# Fitting a Nanobody to a Helical Surface of HisF

A protein surface that mixes nonpolar side chains with carboxylates poses a chemical problem: covering the nonpolar groups releases water favorably, but stripping water from the neighboring charges costs energy. The site studied here was such a surface, a largely helical patch on the imidazole glycerol phosphate synthase subunit HisF of Corynebacterium glutamicum.

Target sequence: MGVAIRVIPCLDVDNGRVVKGVNFENLRDAGDPVELAKRYDEEGADELTFLDVTASKHGRGTMLDVVRRTADQVFIPLTVGGGVRSEEDVDQLLRAGADKVSVNTSAIARPELLSELSKRFGAQCIVLSVDARRVPEGGTPQPSGFEVTTHGGSKSAELDAIEWAKRGEELGVGEILLNSMDGDGTKNGFDLELLEKVRAAVSIPVIASGGAGKAEHFPPAVAAGANAVLAATIFHFREVTIAEVKGAIKDAGFEVRK

Starting nanobody: QVQLAESGGGLVQPGGSLRLSCSASGGSGTFVLMGWYRQAPGKQRELVASIGSLIPDYTNYADSVKGRFTISRDNVEKRVYLEMNNLKPEDTAVYYCNAYQGSTQYWGQGTQVTVSS

Folding the sequences together gives this model.
């Protein structure tokens, strides 16, 4: 395998402030996403993702300011997601300094948005975020056994998750961010079955997310087909470091960047 | 509970060959990544070779063993093998089987390989 595996911390940002808390030493402002982004860059993160979780849609200007300040100081690729609904939203984020933009719910509602974004901004800038869970008892059957969700995993989109990822590639997205809702928060490891099925269905890069709890959870995700791995709270609370994750991946025989 | 058992180690002259085998038992689920590591006296444990579960044959080798060692697996018998050819004194080490069943990592107890005149 010639391409290095990427390790990506994700910051949940609410009205310009980091949520979920952090346990870094010597931060001047633990709520400042720009300072935290710098620390992850220094620690060897390969990319960063900001997820705008602001309840009010009037908070977009605050995220744009965070993106501008981050791009001035941090030079690893930055993906921004959360509340992205239109070409104008993507244009604003890219102009502010984001390298990629992640789209989720708006693409489910109108898949053609993905092809419009890809044509205008290029596939390399467009990430499709897929929130997937196993179809529960009493749910609408899906061929893969996995369905797309919305509302933080609480509502079924009644859409097969593997078919949706494949459709996203057909519509021109450059990358899949695959969130396991069954795994999220469990710290029991990534959902390897889900990851293998999506990997088999698409040829574009796949980012594994949801379920990681320790460094040894990461090599199996790479072996199951992940091109990148994403986590949040385990990095923020220093339960595992970027370096430890890269070390585990490298020790299992995969390529990582320094 | 998963258990890994290595076999096939021993004493061999330089230029010789050995075949290591590791059998896996217990637990439930797929072995997604299996491999061989080695630890020589006074050195850190290092990867020798690894093999994945994906249909395209994913294998990886340490530079020091490329072209001389071959890893393979038998998914039905839950075994992983290391064919070691053209052995050199610097290959002397305890060789450990390693496997991930799901997200949980397991290690064998090790088998000694000694390459000496």
């Amino acid at each position: 395998m010639g391409v290095a595996i990427r390790v990506i911390p994700c910051l949940d940002v609410d009205n310009g402030r980091v949520v979920k808390g952090v346990n870094f030493e010597n931060l001047r402002d633990a709520g400042d996403p720009v300072e935290l982004a710098k620390r992850y860059d220094e620690e060897g993160a390969d990319e960063l993702t900001f997820l705008d979780v602001t309840a009010s849609k009037h908070g977009r200007g605050t995220m744009l300011d965070v993106v501008r300040r981050t791009a001035d100081q941090v030079f690893i690729p930055l993906t921004v997601g959360g509340g992205v609904r239109s070409e104008e939203d993507v244009d604003q984020l890219l102009r502010a300094g984001a390298d990629k933009v992640s789209v989720n719910t708006s693409a489910i509602a109108r898949p053609e948005l993905l092809s419009e974004l890809s044509k205008r901004f290029g596939a390399q800038c467009i990430v499709l975020s897929v929130d997937a869970r196993r179809v529960p008892e009493g749910g609408t059957p899906q061929p893969s056994g996995f369905e797309v969700t919305t509302h933080g995993g609480s509502k079924s989109a009644e859409l097969d998750a593997i078919e949706w990822a494949k459709r996203g590639e057909e519509l021109g997205v450059g990358e899949i961010l695959l969130n396991s809702m069954d795994g999220d928060g469990t710290k029991n490891g990534f959902d390897l079955e889900l990851l293998e099925k999506v990997r088999a269905a698409v040829s574009i890069p796949v980012i594994a997310s949801g379920g990681a709890g320790k460094a040894e959870h990461f090599p199996p995700a790479v072996a199951a087909g992940a091109n990148a791995v994403l986590a949040a709270t385990i990095f923020h609370f220093r339960e595992v470091t970027i370096a430890e994750v890269k070390g585990a991946i490298k020790d299992a025989g995969f390529e990582v960047r320094k | 509970q998963v258990q890994l058992a290595e076999s096939g180690g021993g004493l061999v002259q330089p230029g010789g060959s050995l075949r290591l085998s590791c059998s896996a038992s217990g637990g439930s689920g797929t072995f997604v990544l299996m491999g061989w590591y080695r630890q020589a006296p006074g050195k850190q444990r290092e990867l020798v070779a690894s093999i994945g579960s994906l249909i395209p044959d994913y294998t990886n080798y340490a530079d020091s063993v490329k072209g001389r060692f071959t890893i393979s697996r038998d998914n039905v018998e839950k075994r992983v093998y290391l064919e070691m050819n053209n052995l050199k004194p610097e290959d002397t080490a305890v060789y450990y089987c390693n496997a991930y069943q799901g997200s949980t990592q397991y290690w064998g107890q090790g088998t000694q390989v000694t390459v000496s005149s």

All structures were computed rather than measured, so every effect on binding was a prediction. Numbering runs sequentially along each chain, not by an antibody scheme, and residues belong to the nanobody unless assigned to the target.

In the starting model, Val32 of CDR1 lay against target Leu192 and Pro220, and Leu33 against target Ala223 and Phe254. Leu54 of CDR2 met target Glu196 and Ala224. In CDR3, Tyr100 covered target Glu216, Pro219 and Pro220, while Ser103 touched target His217. Tyr37 and Ser50 hydrogen-bonded to the target backbone at Asp251 and Ala252, respectively.

## The CDR1 and CDR2 surface

Introducing Leu33→Ile, Ser50→Leu and Tyr58→Val was predicted to lower binding sharply relative to the starting design. The variant could not be placed reliably on the target. Leucine lacked the hydroxyl that Ser50 had offered the target backbone, and isoleucine moved a branch point beside target Ala223 and Phe254. Either change may have mattered more than replacing Tyr58, which had made no stable contact.

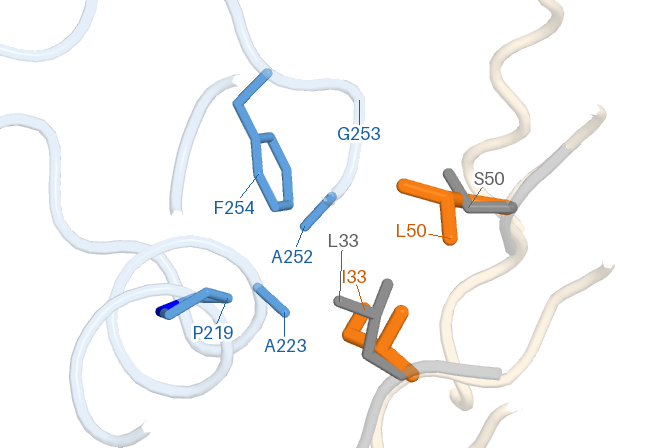
Leu33→Ile and Ser50→Leu overlaid on the earlier pose near target Ala223, Ala252 and Phe254, with old side chains gray, new ones orange and target residues blue. These views use one predicted model apiece and draw its polar contacts as dashes; a bond that most other predictions lack is treated as absent in the text.

Per the model, Thr30→Arg, Gly52→Ala and Ile55→Pro probably enhanced recognition of the target. None of the old residues had engaged it consistently. Arg30 now formed a salt bridge with target Glu196, the methyl group of Ala52 met target Ala223, and Leu33 gained contact with target Pro219. Pro55 remained unengaged. Charge pairing and closer packing were both plausible contributors, and this variant became the best design so far.

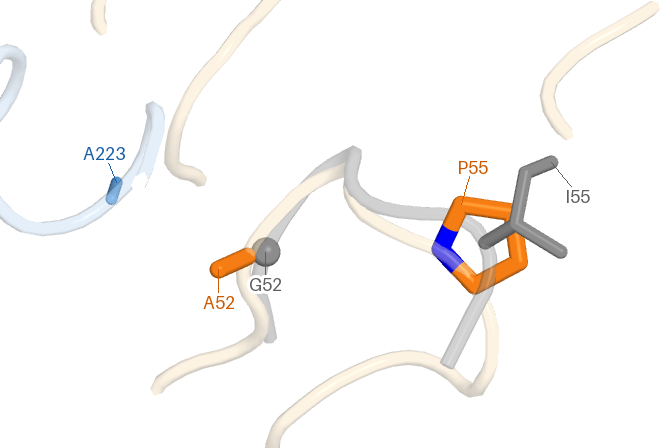
Gly52→Ala and Ile55→Pro, shown with target Ala223.

The binder bearing Arg30→Thr and Gln105→Asn was predicted to fall far short of the best design so far. Threonine only grazed target Glu196, and Asn105 lost the faint contact that glutamine had made with target Glu216. The missing salt bridge seemed the likelier cause, since a short, neutral side chain could not replace arginine's reach or charge.

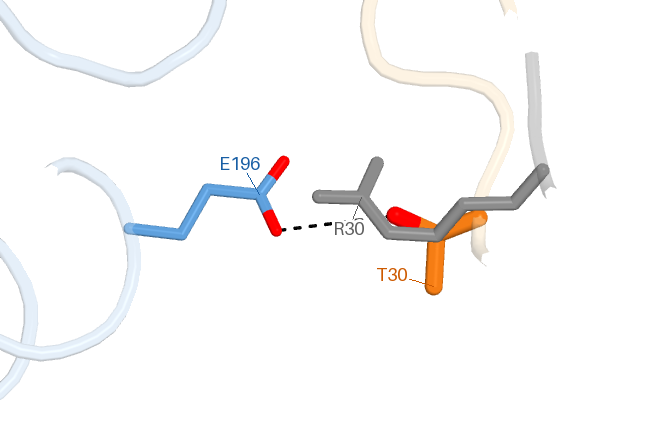
Arg30→Thr beside target Glu196.

For Arg30→Ile with Ala52→Gly, the computed verdict on binding was strongly unfavorable. Ile30 offered nothing in place of the salt bridge, while Gly52 gave up target Ala223 and merely brushed target Glu196. Pro55 was still present, so it evidently could not sustain the earlier gain in this setting.

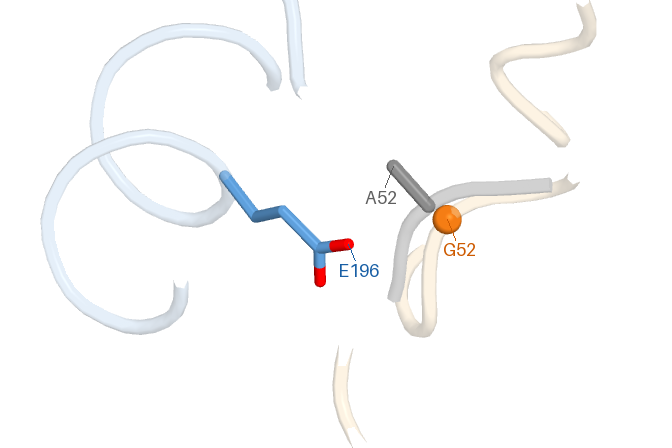
Ala52→Gly near target Glu196, with the old binder overlaid on the new pose.

## The nonpolar center and its acidic edges

The predicted effect of Val32→Ile and Tyr100→Glu on binding was severely detrimental. No dependable complex emerged, leaving only the old contacts as evidence. Isoleucine may have crowded target Leu192 and Pro220, while glutamate put a charge where tyrosine had rested on that proline.

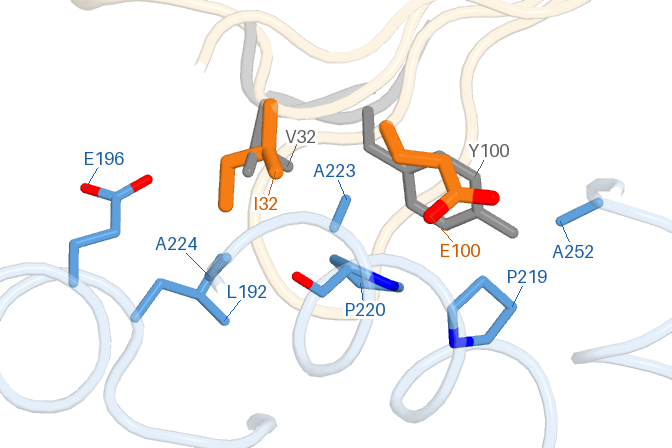
Val32→Ile and Tyr100→Glu overlaid on the earlier pose near target Leu192, Pro219 and Pro220.

Introducing Leu54→Ile and Gln105→Lys raised predicted binding. Ile54 kept leucine's partners, target Glu196 and Ala224. Lys105 lay against target Glu216 and formed a salt bridge with it, where glutamine had scarcely reached. The new charge pair was the more visible explanation, although isoleucine's shape could also have helped. Both mutations were carried forward.

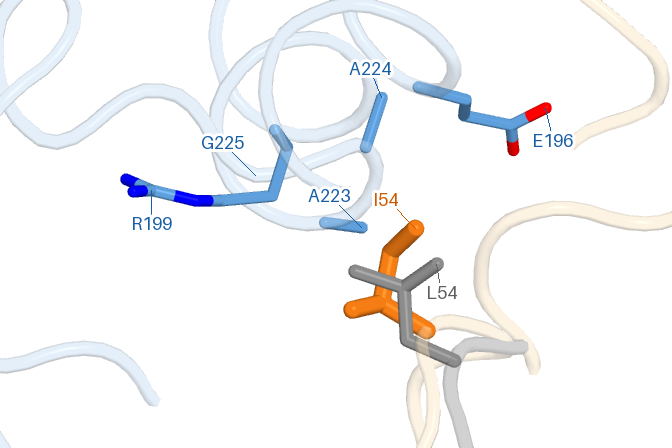
Leu54→Ile among target Glu196, Arg199 and Ala224.

According to the model, Leu33→Tyr and Ile54→Thr probably impaired recognition greatly. The variant had no well-defined binding position. Tyrosine may have been too large for leucine's place among target Pro219, Ala223 and Phe254, and threonine offered less nonpolar surface to target Ala224.

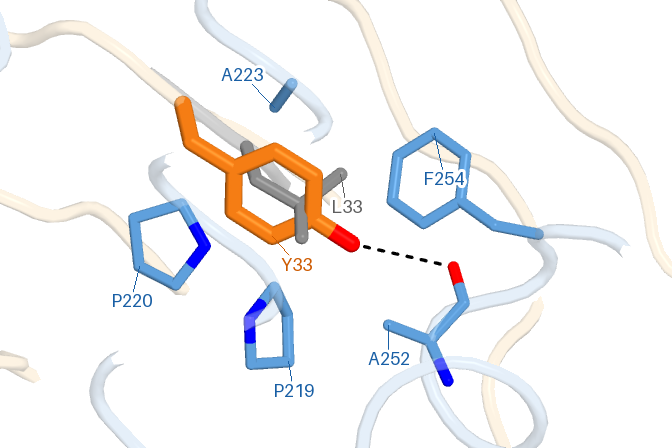
Leu33→Tyr near target Pro219, Ala223 and Phe254.

The binder bearing Arg30→Tyr, Leu33→Trp and Tyr100→Met underperformed the best design so far by a wide predicted margin, and its placement was uncertain. It had lost the charge facing target Glu196 and the ring covering target Pro219 and Pro220, while gaining a bulky indole at position 33. Any of these could have disrupted the fit.

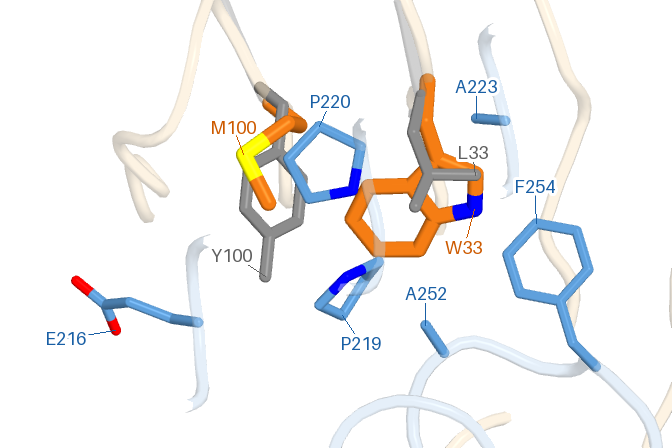
Leu33→Trp and Tyr100→Met overlaid on the earlier pose near target Pro219, Pro220 and Phe254.

For Leu33→Lys and Tyr100→Glu, the modeled verdict was heavily unfavorable, with no trustworthy bound structure. Both original residues had covered nonpolar surface around target Pro219. Burying charges there would probably have cost hydration energy with little compensation.

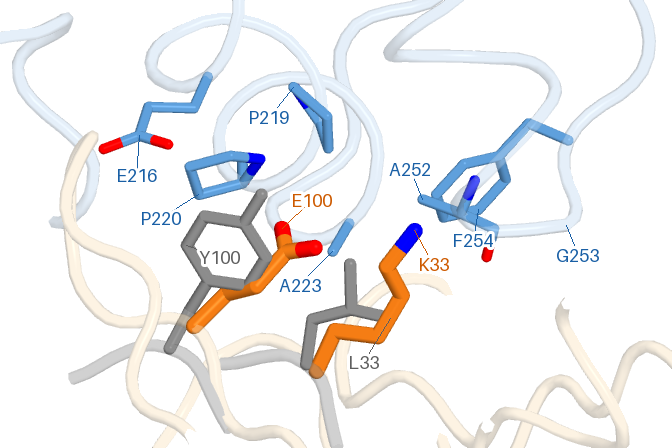
Leu33→Lys and Tyr100→Glu overlaid on the earlier pose near target Glu216, Pro219 and Phe254.

The computed effect of Arg30→Tyr, Leu33→Asp and Ile54→Met was a large loss of binding. The new contacts could not be established. Likely liabilities were the removal of arginine's salt bridge and a carboxylate facing target Ala223 and Phe254; the influence of the flexible Met54 could not be separated from these.

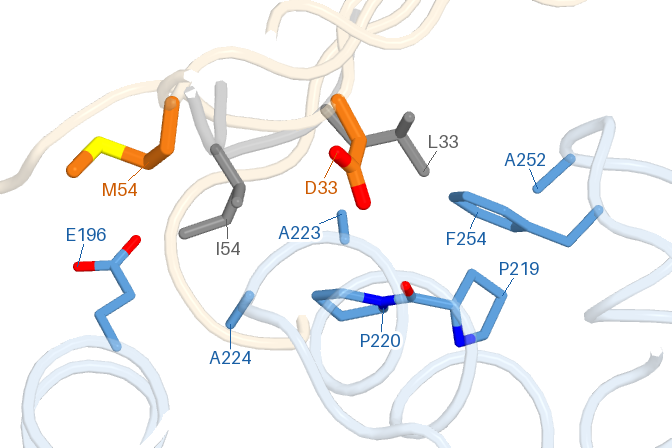
Ile54→Met and Leu33→Asp overlaid on the earlier pose near target Glu196, Ala223 and Phe254.

## CDR2 and its neighbors

Introducing Asp57→Gln and Tyr58→Lys was predicted to raise binding. Position 57 made no lasting contact before or after, and Lys58 gave up the contact that Tyr58 had by then acquired with target Phe254. Framework Leu47 settled against target Ala252, but Leu33 left target Pro219 and Asn60 lost a hydrogen bond to the backbone of target Gly253. These contacts did not explain the gain, although a more positive binder may have suited an acidic site. Both mutations were kept.

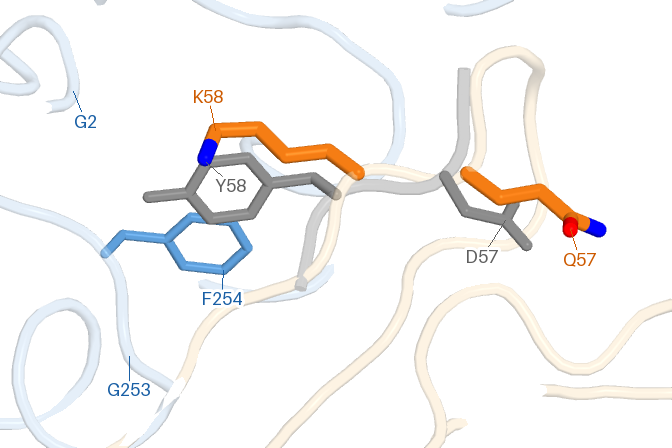
Asp57→Gln and Tyr58→Lys, shown with target Gly2, Gly253 and Phe254.

Per the model, Val32→Phe and Ala52→Met probably weakened recognition drastically, and no reliable docking arrangement remained. Val32 had nestled among target Leu192, Pro220, Ala223 and Ala224, with Ala52 also against target Ala223. Such close approach presumably left too little room for the larger pair.

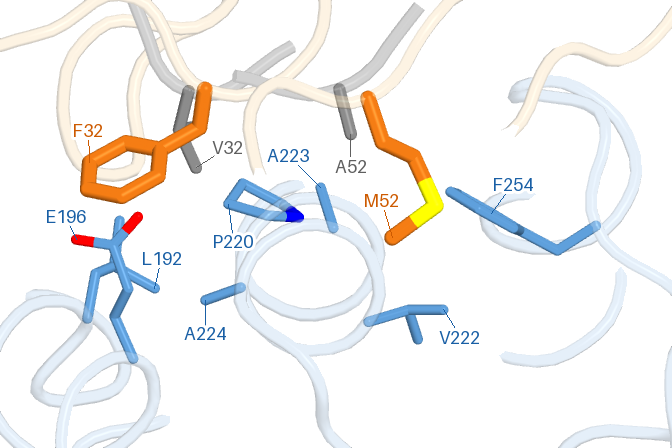
Val32→Phe and Ala52→Met near target Leu192, Pro220, Ala223 and Ala224.

## CDR3 and the loops beside it

The binder bearing Ile54→Leu, Gly102→Gln and Lys105→Gln was predicted to underperform the best design so far. Position 54 kept its partners, and Gln102, like glycine, only skimmed target Leu192 and Pro220. Gln105 largely withdrew from target Glu216, and Leu47 lost target Ala252; these weakened contacts may have accounted for the decline.

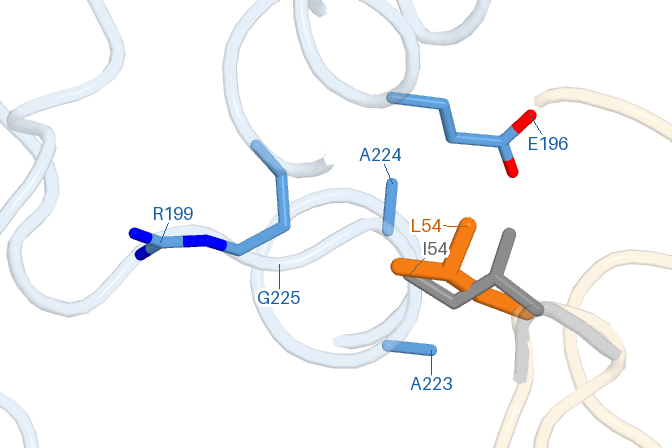
Ile54→Leu among target Glu196, Arg199 and Ala224.

For Leu33→Ile and Ser103→Gln, the predicted verdict was strongly unfavorable. Ile33 retained target Ala223 and Phe254 and added target Pro219. Gln103 exchanged target His217 for target Gly189 and Leu192, and hydrogen-bonded to the backbone of target Phe190. However, Val32 lost target Ala223 and Leu47 lost target Ala252, suggesting that the new contacts came at the expense of the fit elsewhere.

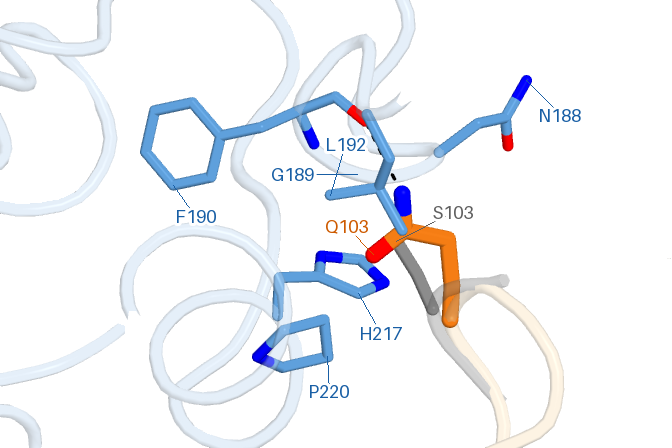
Ser103→Gln near target Gly189, Phe190, Leu192 and His217.

The modeled effect of Arg30→Lys, Tyr100→Met and Gly102→Trp on binding was highly detrimental, leaving the binder's position unresolved. Lysine preserved the charge at position 30, though not arginine's geometry. Methionine removed the ring from target Pro219 and Pro220, and tryptophan may have crowded target Leu192 or distorted CDR3.

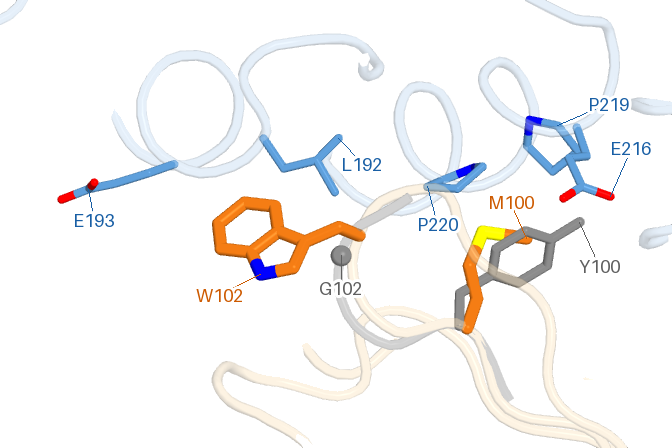
Gly102→Trp and Tyr100→Met overlaid on the earlier pose near target Leu192, Pro219 and Pro220.

Introducing only Ile54→Leu and Lys105→Gln lowered predicted binding, so the earlier decline with this pair had not required Gly102→Gln. Leu54 again met target Glu196 and Ala224, whereas Gln105 hardly reached target Glu216. This pointed toward the value of lysine, although the two positions were not separated.

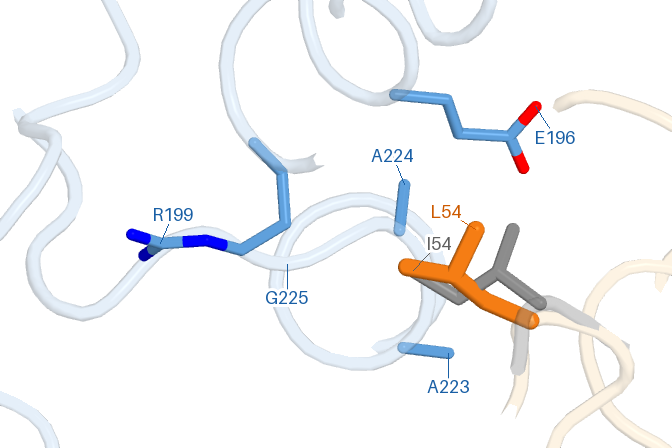
Ile54→Leu, shown with target Glu196, Ala223 and Ala224.

## The whole interface

The best design overall carried Thr30→Arg, Gly52→Ala, Leu54→Ile, Ile55→Pro, Asp57→Gln, Tyr58→Lys and Gln105→Lys, and was predicted to bind far better than the starting nanobody.

Final sequence: QVQLAESGGGLVQPGGSLRLSCSASGGSGRFVLMGWYRQAPGKQRELVASIASIPPQKTNYADSVKGRFTISRDNVEKRVYLEMNNLKPEDTAVYYCNAYQGSTKYWGQGTQVTVSS

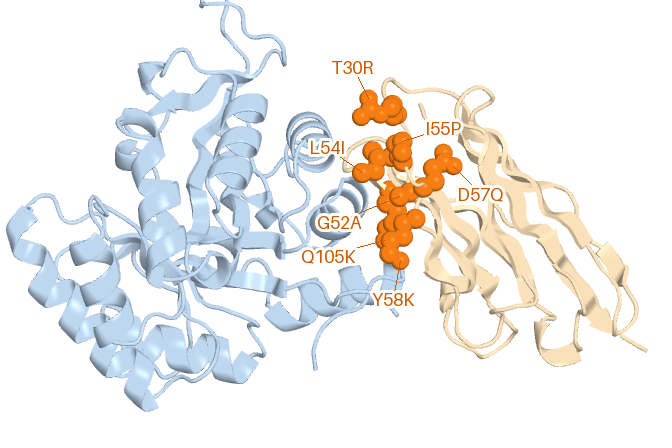
The final complex, with the target pale blue, the binder pale orange and side chains that differ from the start as orange spheres.

The predictions favored a closely fitted nonpolar center. Val32, Leu33, Ala52 and Ile54 supplied small or medium aliphatic groups around target Ala223 and Ala224, and Tyr100 laid a ring over target Pro219 and Pro220. At the edges, they favored long, positive side chains, with Arg30 facing target Glu196 and Lys105 facing target Glu216, although only arginine retained a salt bridge in the final model. Tyr37 and Ser50 provided hydroxyls for the target backbone, supported by packing from Leu47, Asn60 and Ser103.

The predictions disfavored variants that enlarged Val32 or Ala52, replaced Leu33 even with isoleucine, removed the Tyr100 ring, or gave up Arg30 or Lys105. Because mutations always came in groups, each preference remained an inference. Together they favored preserving the central fit, keeping bulk and charge out of it, and pairing the glutamates at its rim.